# Edits to a Nanobody Against Bacterial Glutamate Racemase

The target is bacterial glutamate racemase.

Target sequence: MNEFPIGIFDSGVGGLTILNSISKVLPNENIIYLSDNINSPYGEKSNQKIEKICYHNSNFLIQKKCKLIVVACNTATTNCINKLRLDFKVPFVGVEPAIKPASFKTKSGKIGVLATTGTLKSKLFNITSNKHTNDISVIEENADELVKLIECGIFEGEKLNSVLIRHLKPMIKMGIDQLVLGCTHFPLISREIKKILPKEINVLESSKAVATQTKAIIEKFNFMNPSGSGKKVFYCNGSTKTLNKILNHKFDVIKI

Starting nanobody, numbered sequentially rather than by an antibody scheme: QVQLVESGGGLVQAGGSLRLSCAASGFTFSTGNMHWYRQAPGKEREWVAAIRARGDRTHYADSVKGRFTISRDNAKNTVYLQMNSLKPEDTAVYYCNVRIIDEYDEVYEYWGQGTQVTVSS

Backbone model:
Amino acid sequence: MNEFPIGIFDSGVGGLTILNSISKVLPNENIIYLSDNINSPYGEKSNQKIEKICYHNSNFLIQKKCKLIVVACNTATTNCINKLRLDFKVPFVGVEPAIKPASFKTKSGKIGVLATTGTLKSKLFNITSNKHTNDISVIEENADELVKLIECGIFEGEKLNSVLIRHLKPMIKMGIDQLVLGCTHFPLISREIKKILPKEINVLESSKAVATQTKAIIEKFNFMNPSGSGKKVFYCNGSTKTLNKILNHKFDVIKI
Amino acid sequence: QVQLVESGGGLVQAGGSLRLSCAASGFTFSTGNMHWYRQAPGKEREWVAAIRARGDRTHYADSVKGRFTISRDNAKNTVYLQMNSLKPEDTAVYYCNVRIIDEYDEVYEYWGQGTQVTVSS
Repeated sequence: MNEFPIGIFDSGVGGLTILNSISKVLPNENIIYLSDNINSPYGEKSNQKIEKICYHNSNFLIQKKCKLIVVACNTATTNCINKLRLDFKVPFVGVEPAIKPASFKTKSGKIGVLATTGTLKSKLFNITSNKHTNDISVIEENADELVKLIECGIFEGEKLNSVLIRHLKPMIKMGIDQLVLGCTHFPLISREIKKILPKEINVLESSKAVATQTKAIIEKFNFMNPSGSGKKVFYCNGSTKTLNKILNHKFDVIKI
Repeated sequence: QVQLVESGGGLVQAGGSLRLSCAASGFTFSTGNMHWYRQAPGKEREWVAAIRARGDRTHYADSVKGRFTISRDNAKNTVYLQMNSLKPEDTAVYYCNVRIIDEYDEVYEYWGQGTQVTVSS
């Protein structure tokens, strides 16, 4: 078990933000990344369809002998993680929007959430949000079109900025002091987000928390690979263009 | 180890008042967001009131607004719930709750054992 890789899957490139954070805290662990590009985006798909996709991707990573699976997609996590944990023998780590720390840190009592339709409508997201936001206002923005832009390789420029302003300006006007990046894609454009936001607005995302949880679970099960090389293998079942762009063509991307 | 100990419950007639206390230990009290919850027999636990660690922002469920007041005394590590104009519908076990955050932005939640409040008609 110790020498076996950590598996990560996402609909596209968003999970790279999670991979990077995991690599920082577990530099010796080997990682297999699955970009499920042909099914991108997840955020607008039905629960039943997302569930079938998650099972298929999990089985792929199991066949590659992954000792732990990270569901590096907020939409997939919030719709599927509990069923995956019941049906598979390996531990699963998910990505939840940083609602809890945002609700704790707010001084204005108003927080913003950028997320996909699938995340915002999910039962798990709404149960978690309602539990921790009794005394604050949550301003939600459906940002499905941002995921599409990022998956097309658009990380800066006028087109992206105009879309960002449209989503961010209403929340700024409402007086948020915490902005939750509720999709693993959005940290890829966090520089552009921060250029638009007033300095007083804190931006929260989940990648460090996911990495910390992954390390804790690896330690709990005694799965550490201290002699590992930190090898990363990337699989993609559709277009590899954006994935290769982010990776600067430094890694083998295996098309399947 | 975080501990929350509620007291001040009891039997009271409708229209009466009670003051609940929650003594806290095992964390830096001034950093905790404090809450009161209640649970009537056969019902789900429901949120009643909140008081924030920084600033004295308070919030109340609609069912208790104007009747209940939450407060805290950081010198005594204690949160209070002043309950006035009590109704039979307020009959429940009342729980103290704290939320605290660590340096990794992980939020932890802790509960007391509860104190019984019974309001007779």

All structures and effects on binding described here are computed predictions, not laboratory measurements.

## Arg99→Lys

Arg99, in the binder's CDR3, hydrogen-bonds to the backbone of target Lys131 and rests against target His132. Replacing it with lysine is predicted to be harmless, with no real gain, and the starting design remains the current lead. Lys99 only grazes target Phe104 and His132. The hydrogen bond is gone, so it appears dispensable in this setting.

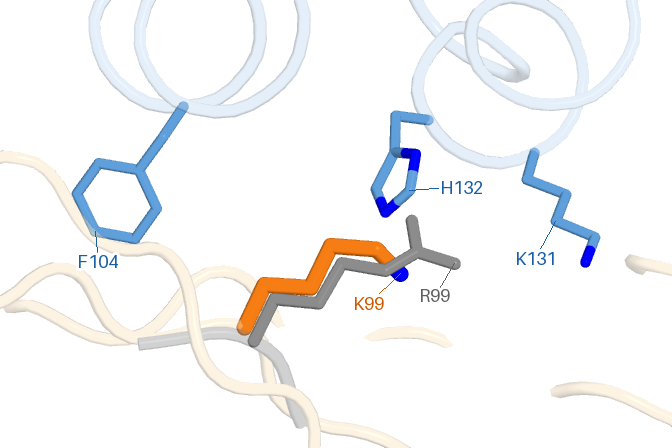
Arg99→Lys near target Phe104, Lys131 and His132, with the old side chain in gray, the new one in orange and target residues in blue. The close-ups each come from a single predicted structure, whose polar contacts are dashed; the description keeps to bonds found in a majority of the models.

## His35→Tyr

The binder's His35, in CDR1, has no consistent contact with the target. Tyrosine here is predicted to be helpful, and this mutant becomes the current lead. Tyr35 just reaches target Asp135, while binder Tyr37 gains a hydrogen bond to target Asn134. The longer, hydroxyl-tipped side chain may help the nanobody settle against the loop that carries these two target residues.

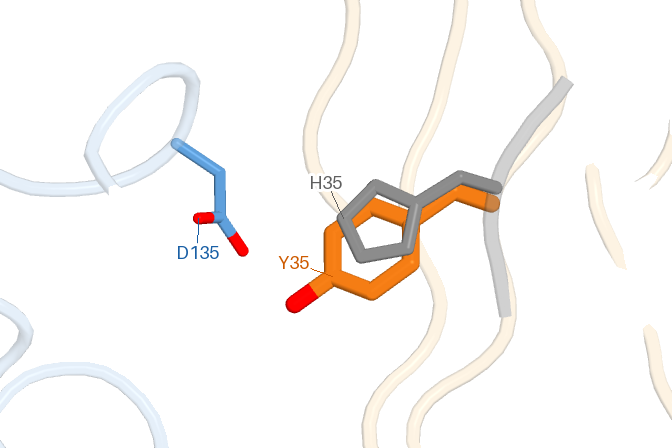
His35→Tyr beside target Asp135.

## Asn33→His/Tyr104→Phe

Asn33 in the binder's CDR1 lies against target Phe104, and Tyr104 in its CDR3 brushes target Thr212. Together the edits are predicted to be helpful, and both are carried forward.

His33 keeps the packing and adds a hydrogen bond to the backbone of target Phe104, while the binder's own Phe104 makes no lasting contact. Binder Tyr35 now packs against and hydrogen-bonds to target Asp135, and binder Arg99 meets target Phe104. Binder Tyr37 and Arg57 lose hydrogen bonds to target Asn134 and the Lys107 backbone, respectively, and binder Glu109 loses a salt bridge to target Lys131. A closer fit around target Phe104 and Asp135 may outweigh these losses, though neither edit can be credited alone.

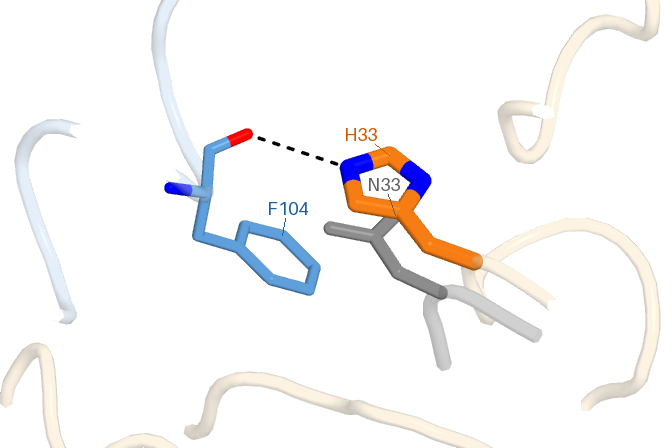
Asn33→His beside target Phe104.

## Arg57→Asn/Asp105→Ser

In the current lead, Arg57 of CDR2 hydrogen-bonds to the backbone of target Asp135, and Asp105 of CDR3 packs against target Lys105 in a salt bridge. This mutant is predicted to be harmful and is set aside.

Asn57 has no steady partner, and Ser105 holds target Lys105 through a hydrogen bond instead. Binder Tyr37 regains its bond to target Asn134. Giving up a charge pair for a neutral interaction is a plausible cost, but it cannot be separated from the loss at position 57.

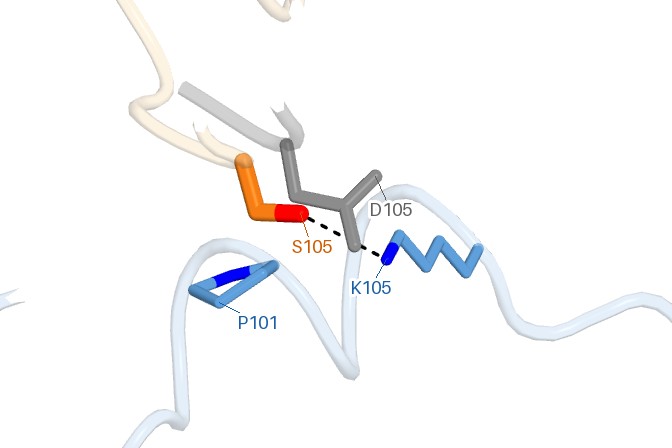
Asp105→Ser near target Pro101 and Lys105.

## Ile100→Phe/Ile101→Asn

Both isoleucines belong to the binder's CDR3. Ile100 skims target Phe104, whereas Ile101 sits against Phe104 and Lys105 on a target helix. The pair of edits is predicted to be severely harmful, and the current lead stands.

No reliable binding arrangement emerges, so there are no new contacts to read. Asparagine probably suits an aromatic ring and the hydrocarbon stem of a lysine less well than isoleucine does, although the bulk of Phe100 could also interfere.

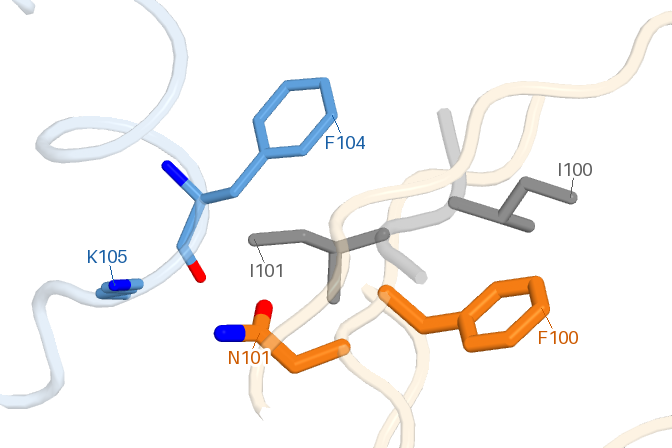
Ile100→Phe/Ile101→Asn near target Phe104 and Lys105.

## Arg57→Ile

This edit changes only binder Arg57, which donates a hydrogen bond to the backbone of target Asp135. Isoleucine is predicted to be harmful and is not kept.

Ile57 makes only glancing contact with target Lys107. Binder Tyr35 loses both its packing and its hydrogen bond with target Asp135, while binder Tyr37 and Arg52 gain bonds to target Asn134 and the Thr106 backbone, respectively. A branched, nonpolar group beside this polar loop may shift the fit, with the cost paid at Tyr35.

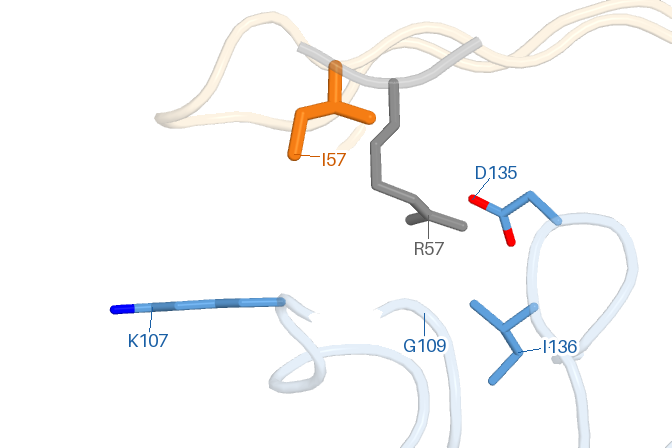
Arg57→Ile near target Lys107, Gly109, Asp135 and Ile136.

## Tyr35→Glu/Ile101→Leu

Binder Tyr35 packs against and hydrogen-bonds to target Asp135, and binder Ile101 lies on target Phe104 and Lys105. Changing both is predicted to be very harmful, so the current lead is unchanged.

The mutant cannot be placed on the target with confidence. Glutamate would bring a negative charge toward Asp135 and remove a hydrogen-bond donor, which makes it the likelier culprit, but leucine's different branching may contribute.

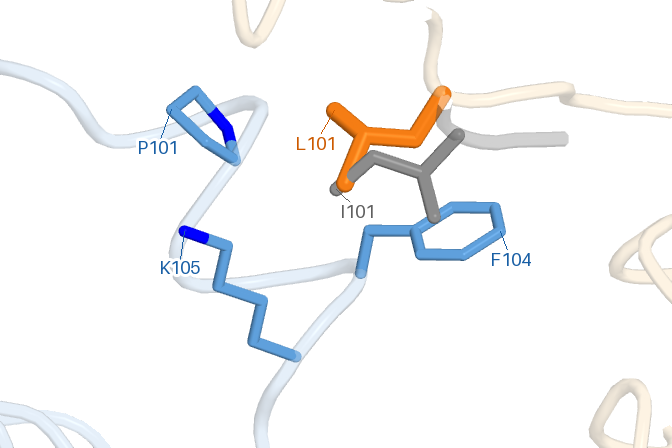
Ile101→Leu near target Pro101, Phe104 and Lys105.

## Tyr35→His/Arg52→Ile

Binder Tyr35 and Arg52 both engage target Asp135, the first by packing and a hydrogen bond, the second by a salt bridge. Arg52, in CDR2, also hydrogen-bonds to the backbone of target Ser103 and Phe104. The combination is predicted to be strongly harmful and is dropped.

The modelled complex is too uncertain to interpret. Isoleucine can supply none of arginine's polar interactions, and histidine is shorter than tyrosine, so Asp135 probably loses two partners at once.

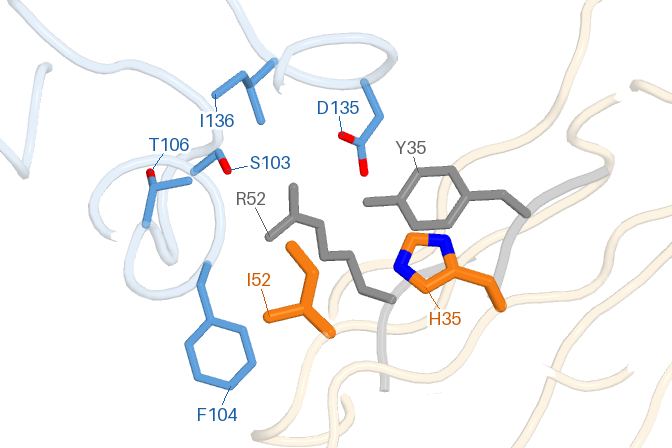
Tyr35→His/Arg52→Ile near target Ser103, Phe104, Thr106, Asp135 and Ile136.

## His33→Asn/Tyr35→His

These edits restore the starting residues in CDR1, where binder His33 holds target Phe104 and binder Tyr35 holds target Asp135, each by packing and a hydrogen bond. The reversal is predicted to be highly harmful, and the current lead keeps both residues.

Asn33 preserves the packing and the backbone bond at target Phe104, but His35 scarcely reaches Asp135. That points toward position 35, in agreement with the earlier gain from tyrosine alone, without ruling out a share for position 33.

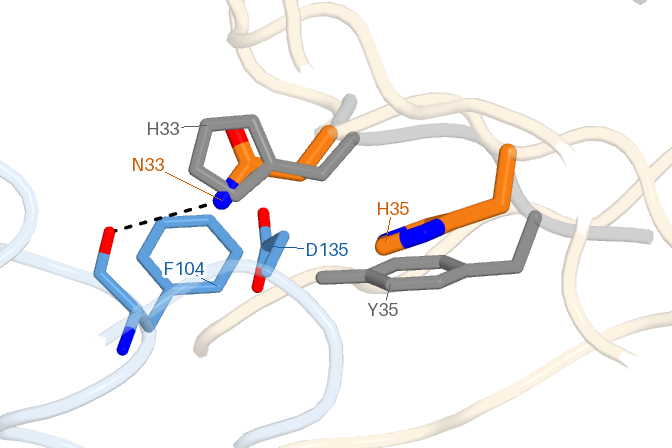
His33→Asn/Tyr35→His near target Phe104 and Asp135.

## Ala50→Gly/Glu109→Asp

Ala50 in the binder's CDR2 packs against target Asp135, while Glu109 in CDR3 has no stable contact. Shortening both is predicted to be helpful, and the mutant takes over as the current lead.

Gly50 no longer has a steady contact, Asp109 lightly touches target His132, and binder Asp105 gains packing against target Pro101. Removing a methyl group might give Asp135 more room among its polar partners. The contacts do not clearly explain the gain, however, or show which edit supplies it.

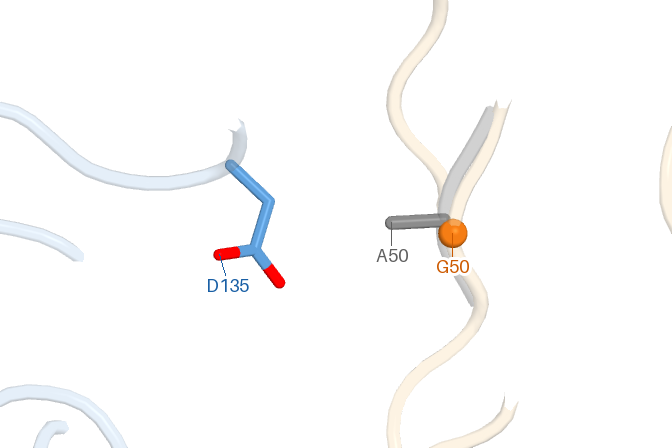
Ala50→Gly beside target Asp135.

## Ile100→Val

Binder Ile100 has only a marginal contact with target Phe104. Valine is predicted to be harmless but no improvement, so isoleucine stays. Val100 grazes the same residue, suggesting that the extra carbon of isoleucine does little at the interface.

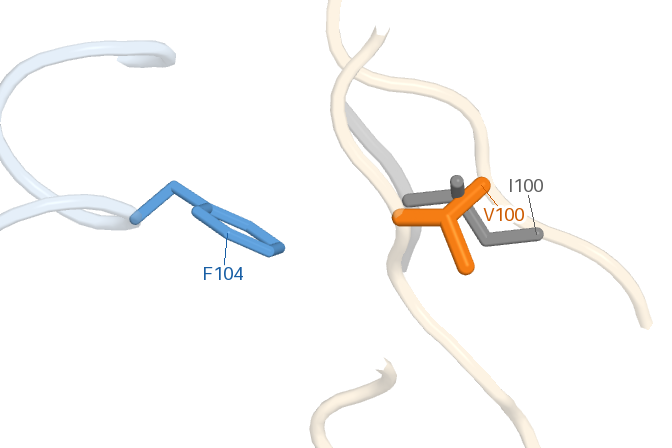
Ile100→Val near target Phe104.

## Arg99→Lys/Ile101→Leu

Binder Arg99 now leans on target Phe104 and hydrogen-bonds to the backbone of target Lys131. Binder Ile101 covers target Pro101, Phe104 and Lys105. Though chemically conservative, the two edits are predicted to be harmful, and neither is adopted.

Lys99 retains the packing but not the hydrogen bond. Leu101 touches the same residues as isoleucine, yet binder Val107 loses its packing on target Pro101. Since lysine alone was tolerated in the starting design, leucine's shape may be disturbing CDR3, but Arg99 could also matter more in this altered interface.

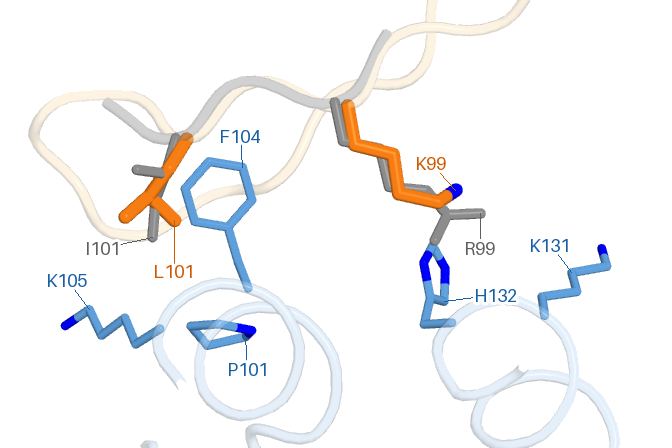
Arg99→Lys/Ile101→Leu near target Pro101, Phe104, Lys105, Lys131 and His132.

## Thr31→Ala

Thr31, in the binder's CDR1, makes a faint contact with target Phe104. The change to alanine is predicted to be harmless, leaving binding about the same and the current lead in place. Ala31 keeps that faint contact, so the threonine hydroxyl seems to contribute little.

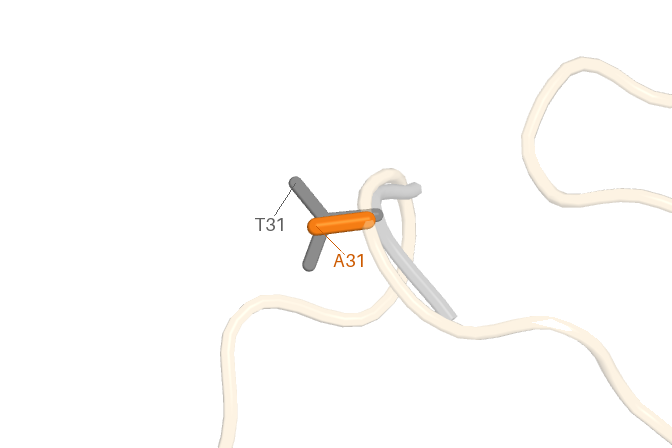
Thr31→Ala, with no target residue close enough to be drawn.

## Tyr35→Lys

Binder Tyr35 presents its ring and a hydrogen bond to target Asp135. Lysine in its place is predicted to be severely harmful and is not retained.

Although it could in principle pair with aspartate, Lys35 merely brushes target Asn134. Binder Arg99 also trades its bond to the target Lys131 backbone for one to target His132. A flexible charged chain apparently cannot replace the shape and placement of the tyrosine.

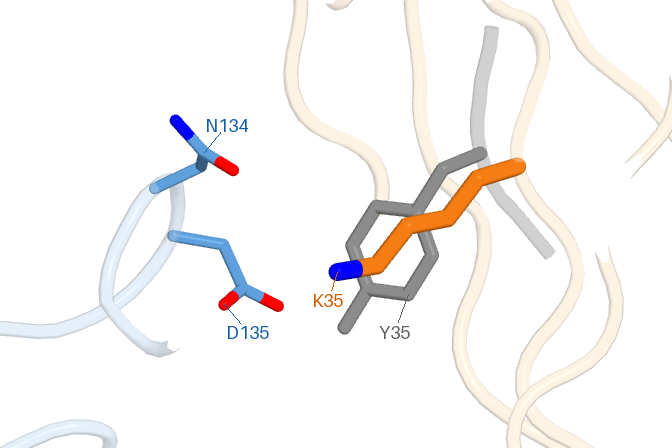
Tyr35→Lys near target Asn134 and Asp135.

## Tyr35→Arg

The same binder tyrosine, packed and hydrogen-bonded against target Asp135, now becomes arginine. This is predicted to be very harmful, and Tyr35 remains in the current lead.

Arg35 finds no consistent partner, and binder Arg99 again loses its bond to the target Lys131 backbone. Binder Arg52 already pairs with Asp135, so another positive charge nearby may be hard to accommodate. An opposite charge does not guarantee a salt bridge.

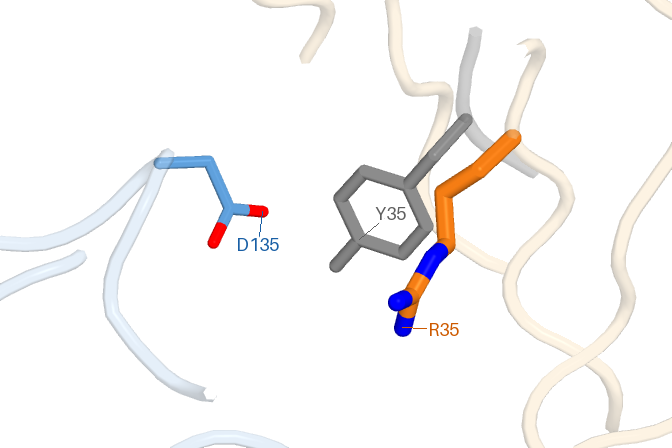
Tyr35→Arg near target Asp135.

## His33→Trp/His59→Arg

Binder His33 rests on target Phe104, and His59 in the binder's CDR2 rests on target Asp135, each hydrogen-bonding to its partner's backbone. Enlarging both is predicted to be strongly harmful, and the histidines stay.

No dependable complex is obtained. Tryptophan may be too bulky beside Phe104, and arginine may crowd the groups around Asp135, but their effects cannot be told apart.

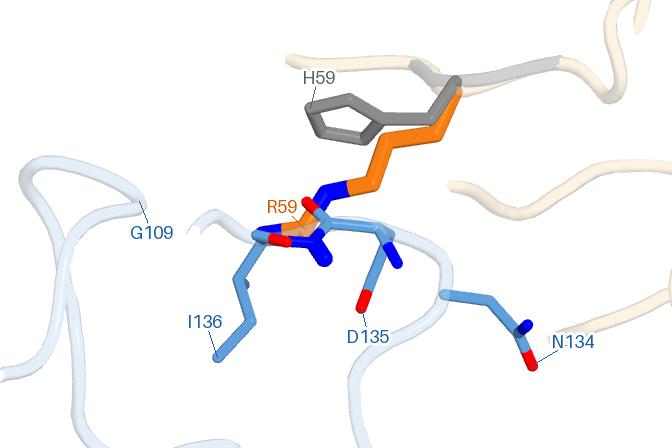
His59→Arg, overlaid on the current lead's pose, near target Gly109, Asn134, Asp135 and Ile136.

## Arg57→Ser/Ile100→Thr

In the current lead, binder Arg57 only skims target Lys107, Ser108, Gly109 and Asp135, and binder Ile100 grazes target Phe104. These edits are predicted to be helpful, and both are carried forward.

Ser57 makes no steady contact, Thr100 keeps the light touch on Phe104, and binder His59 loses its backbone bond to target Asp135. The contacts do not account for the gain, and neither edit is tested alone. Arg57 had a hydrogen bond to lose when asparagine and isoleucine were tried, and may have become easier to replace without it.

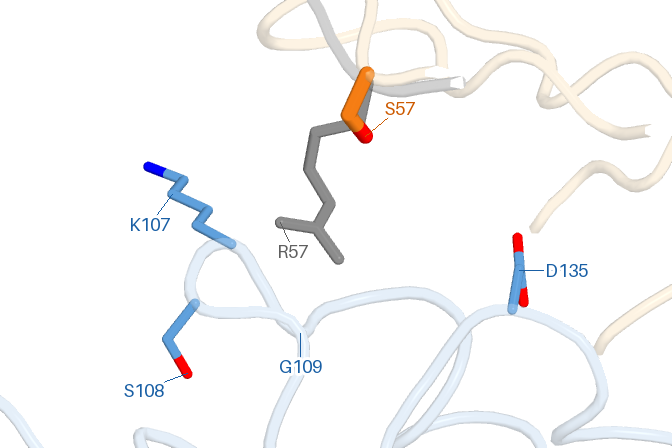
Arg57→Ser near target Lys107, Ser108, Gly109 and Asp135.

## The resulting design

The best design overall carries Asn33→His/His35→Tyr/Ala50→Gly/Arg57→Ser/Ile100→Thr/Tyr104→Phe/Glu109→Asp. It is predicted to bind far better than the starting nanobody, with a confidently modelled interface.

Final sequence: QVQLVESGGGLVQAGGSLRLSCAASGFTFSTGHMYWYRQAPGKEREWVAGIRARGDSTHYADSVKGRFTISRDNAKNTVYLQMNSLKPEDTAVYYCNVRTIDEFDEVYDYWGQGTQVTVSS

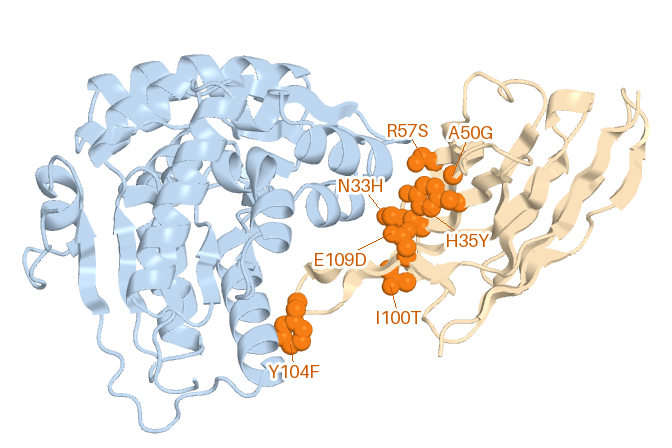
The whole final complex, with the target in pale blue, the binder in pale orange and side chains that differ from the start as orange spheres.

## What this target wants from a binder

The predictions favor a binder that holds both the target helix around Phe104 and the loop around Asp135. At the loop, the clearest preference is for tyrosine at binder position 35, offering a ring for packing and a hydroxyl for hydrogen bonding. Binder Trp47 and His59 add packing there. Binder Arg52 links the two regions, pairing with Asp135 while bonding to the backbone of target Ser103 and Phe104.

Along the helix, the favored design uses a compact polar ring at binder position 33, and nonpolar, β-branched Ile101 and Val107 over target Lys100, Pro101, Phe104 and Lys105. Acidic binder Asp105 pairs with target Lys105, and binder Arg99 spans target Phe104 and the Lys131 backbone. Small side chains are accepted at binder positions 31, 50, 57 and 100, although the evidence for Gly50, Ser57 and Thr100 comes from paired edits.

The predictions argue most directly against lysine or arginine at binder position 35 and isoleucine at 57. With less certainty, because the edits come in pairs, they also disfavor glutamate at 35, replacing Arg52, Ile101 or Asp105, and enlarging His33 and His59. Binder Arg54 remains near the like charge of target Lys107, a possible weakness that no mutant tests.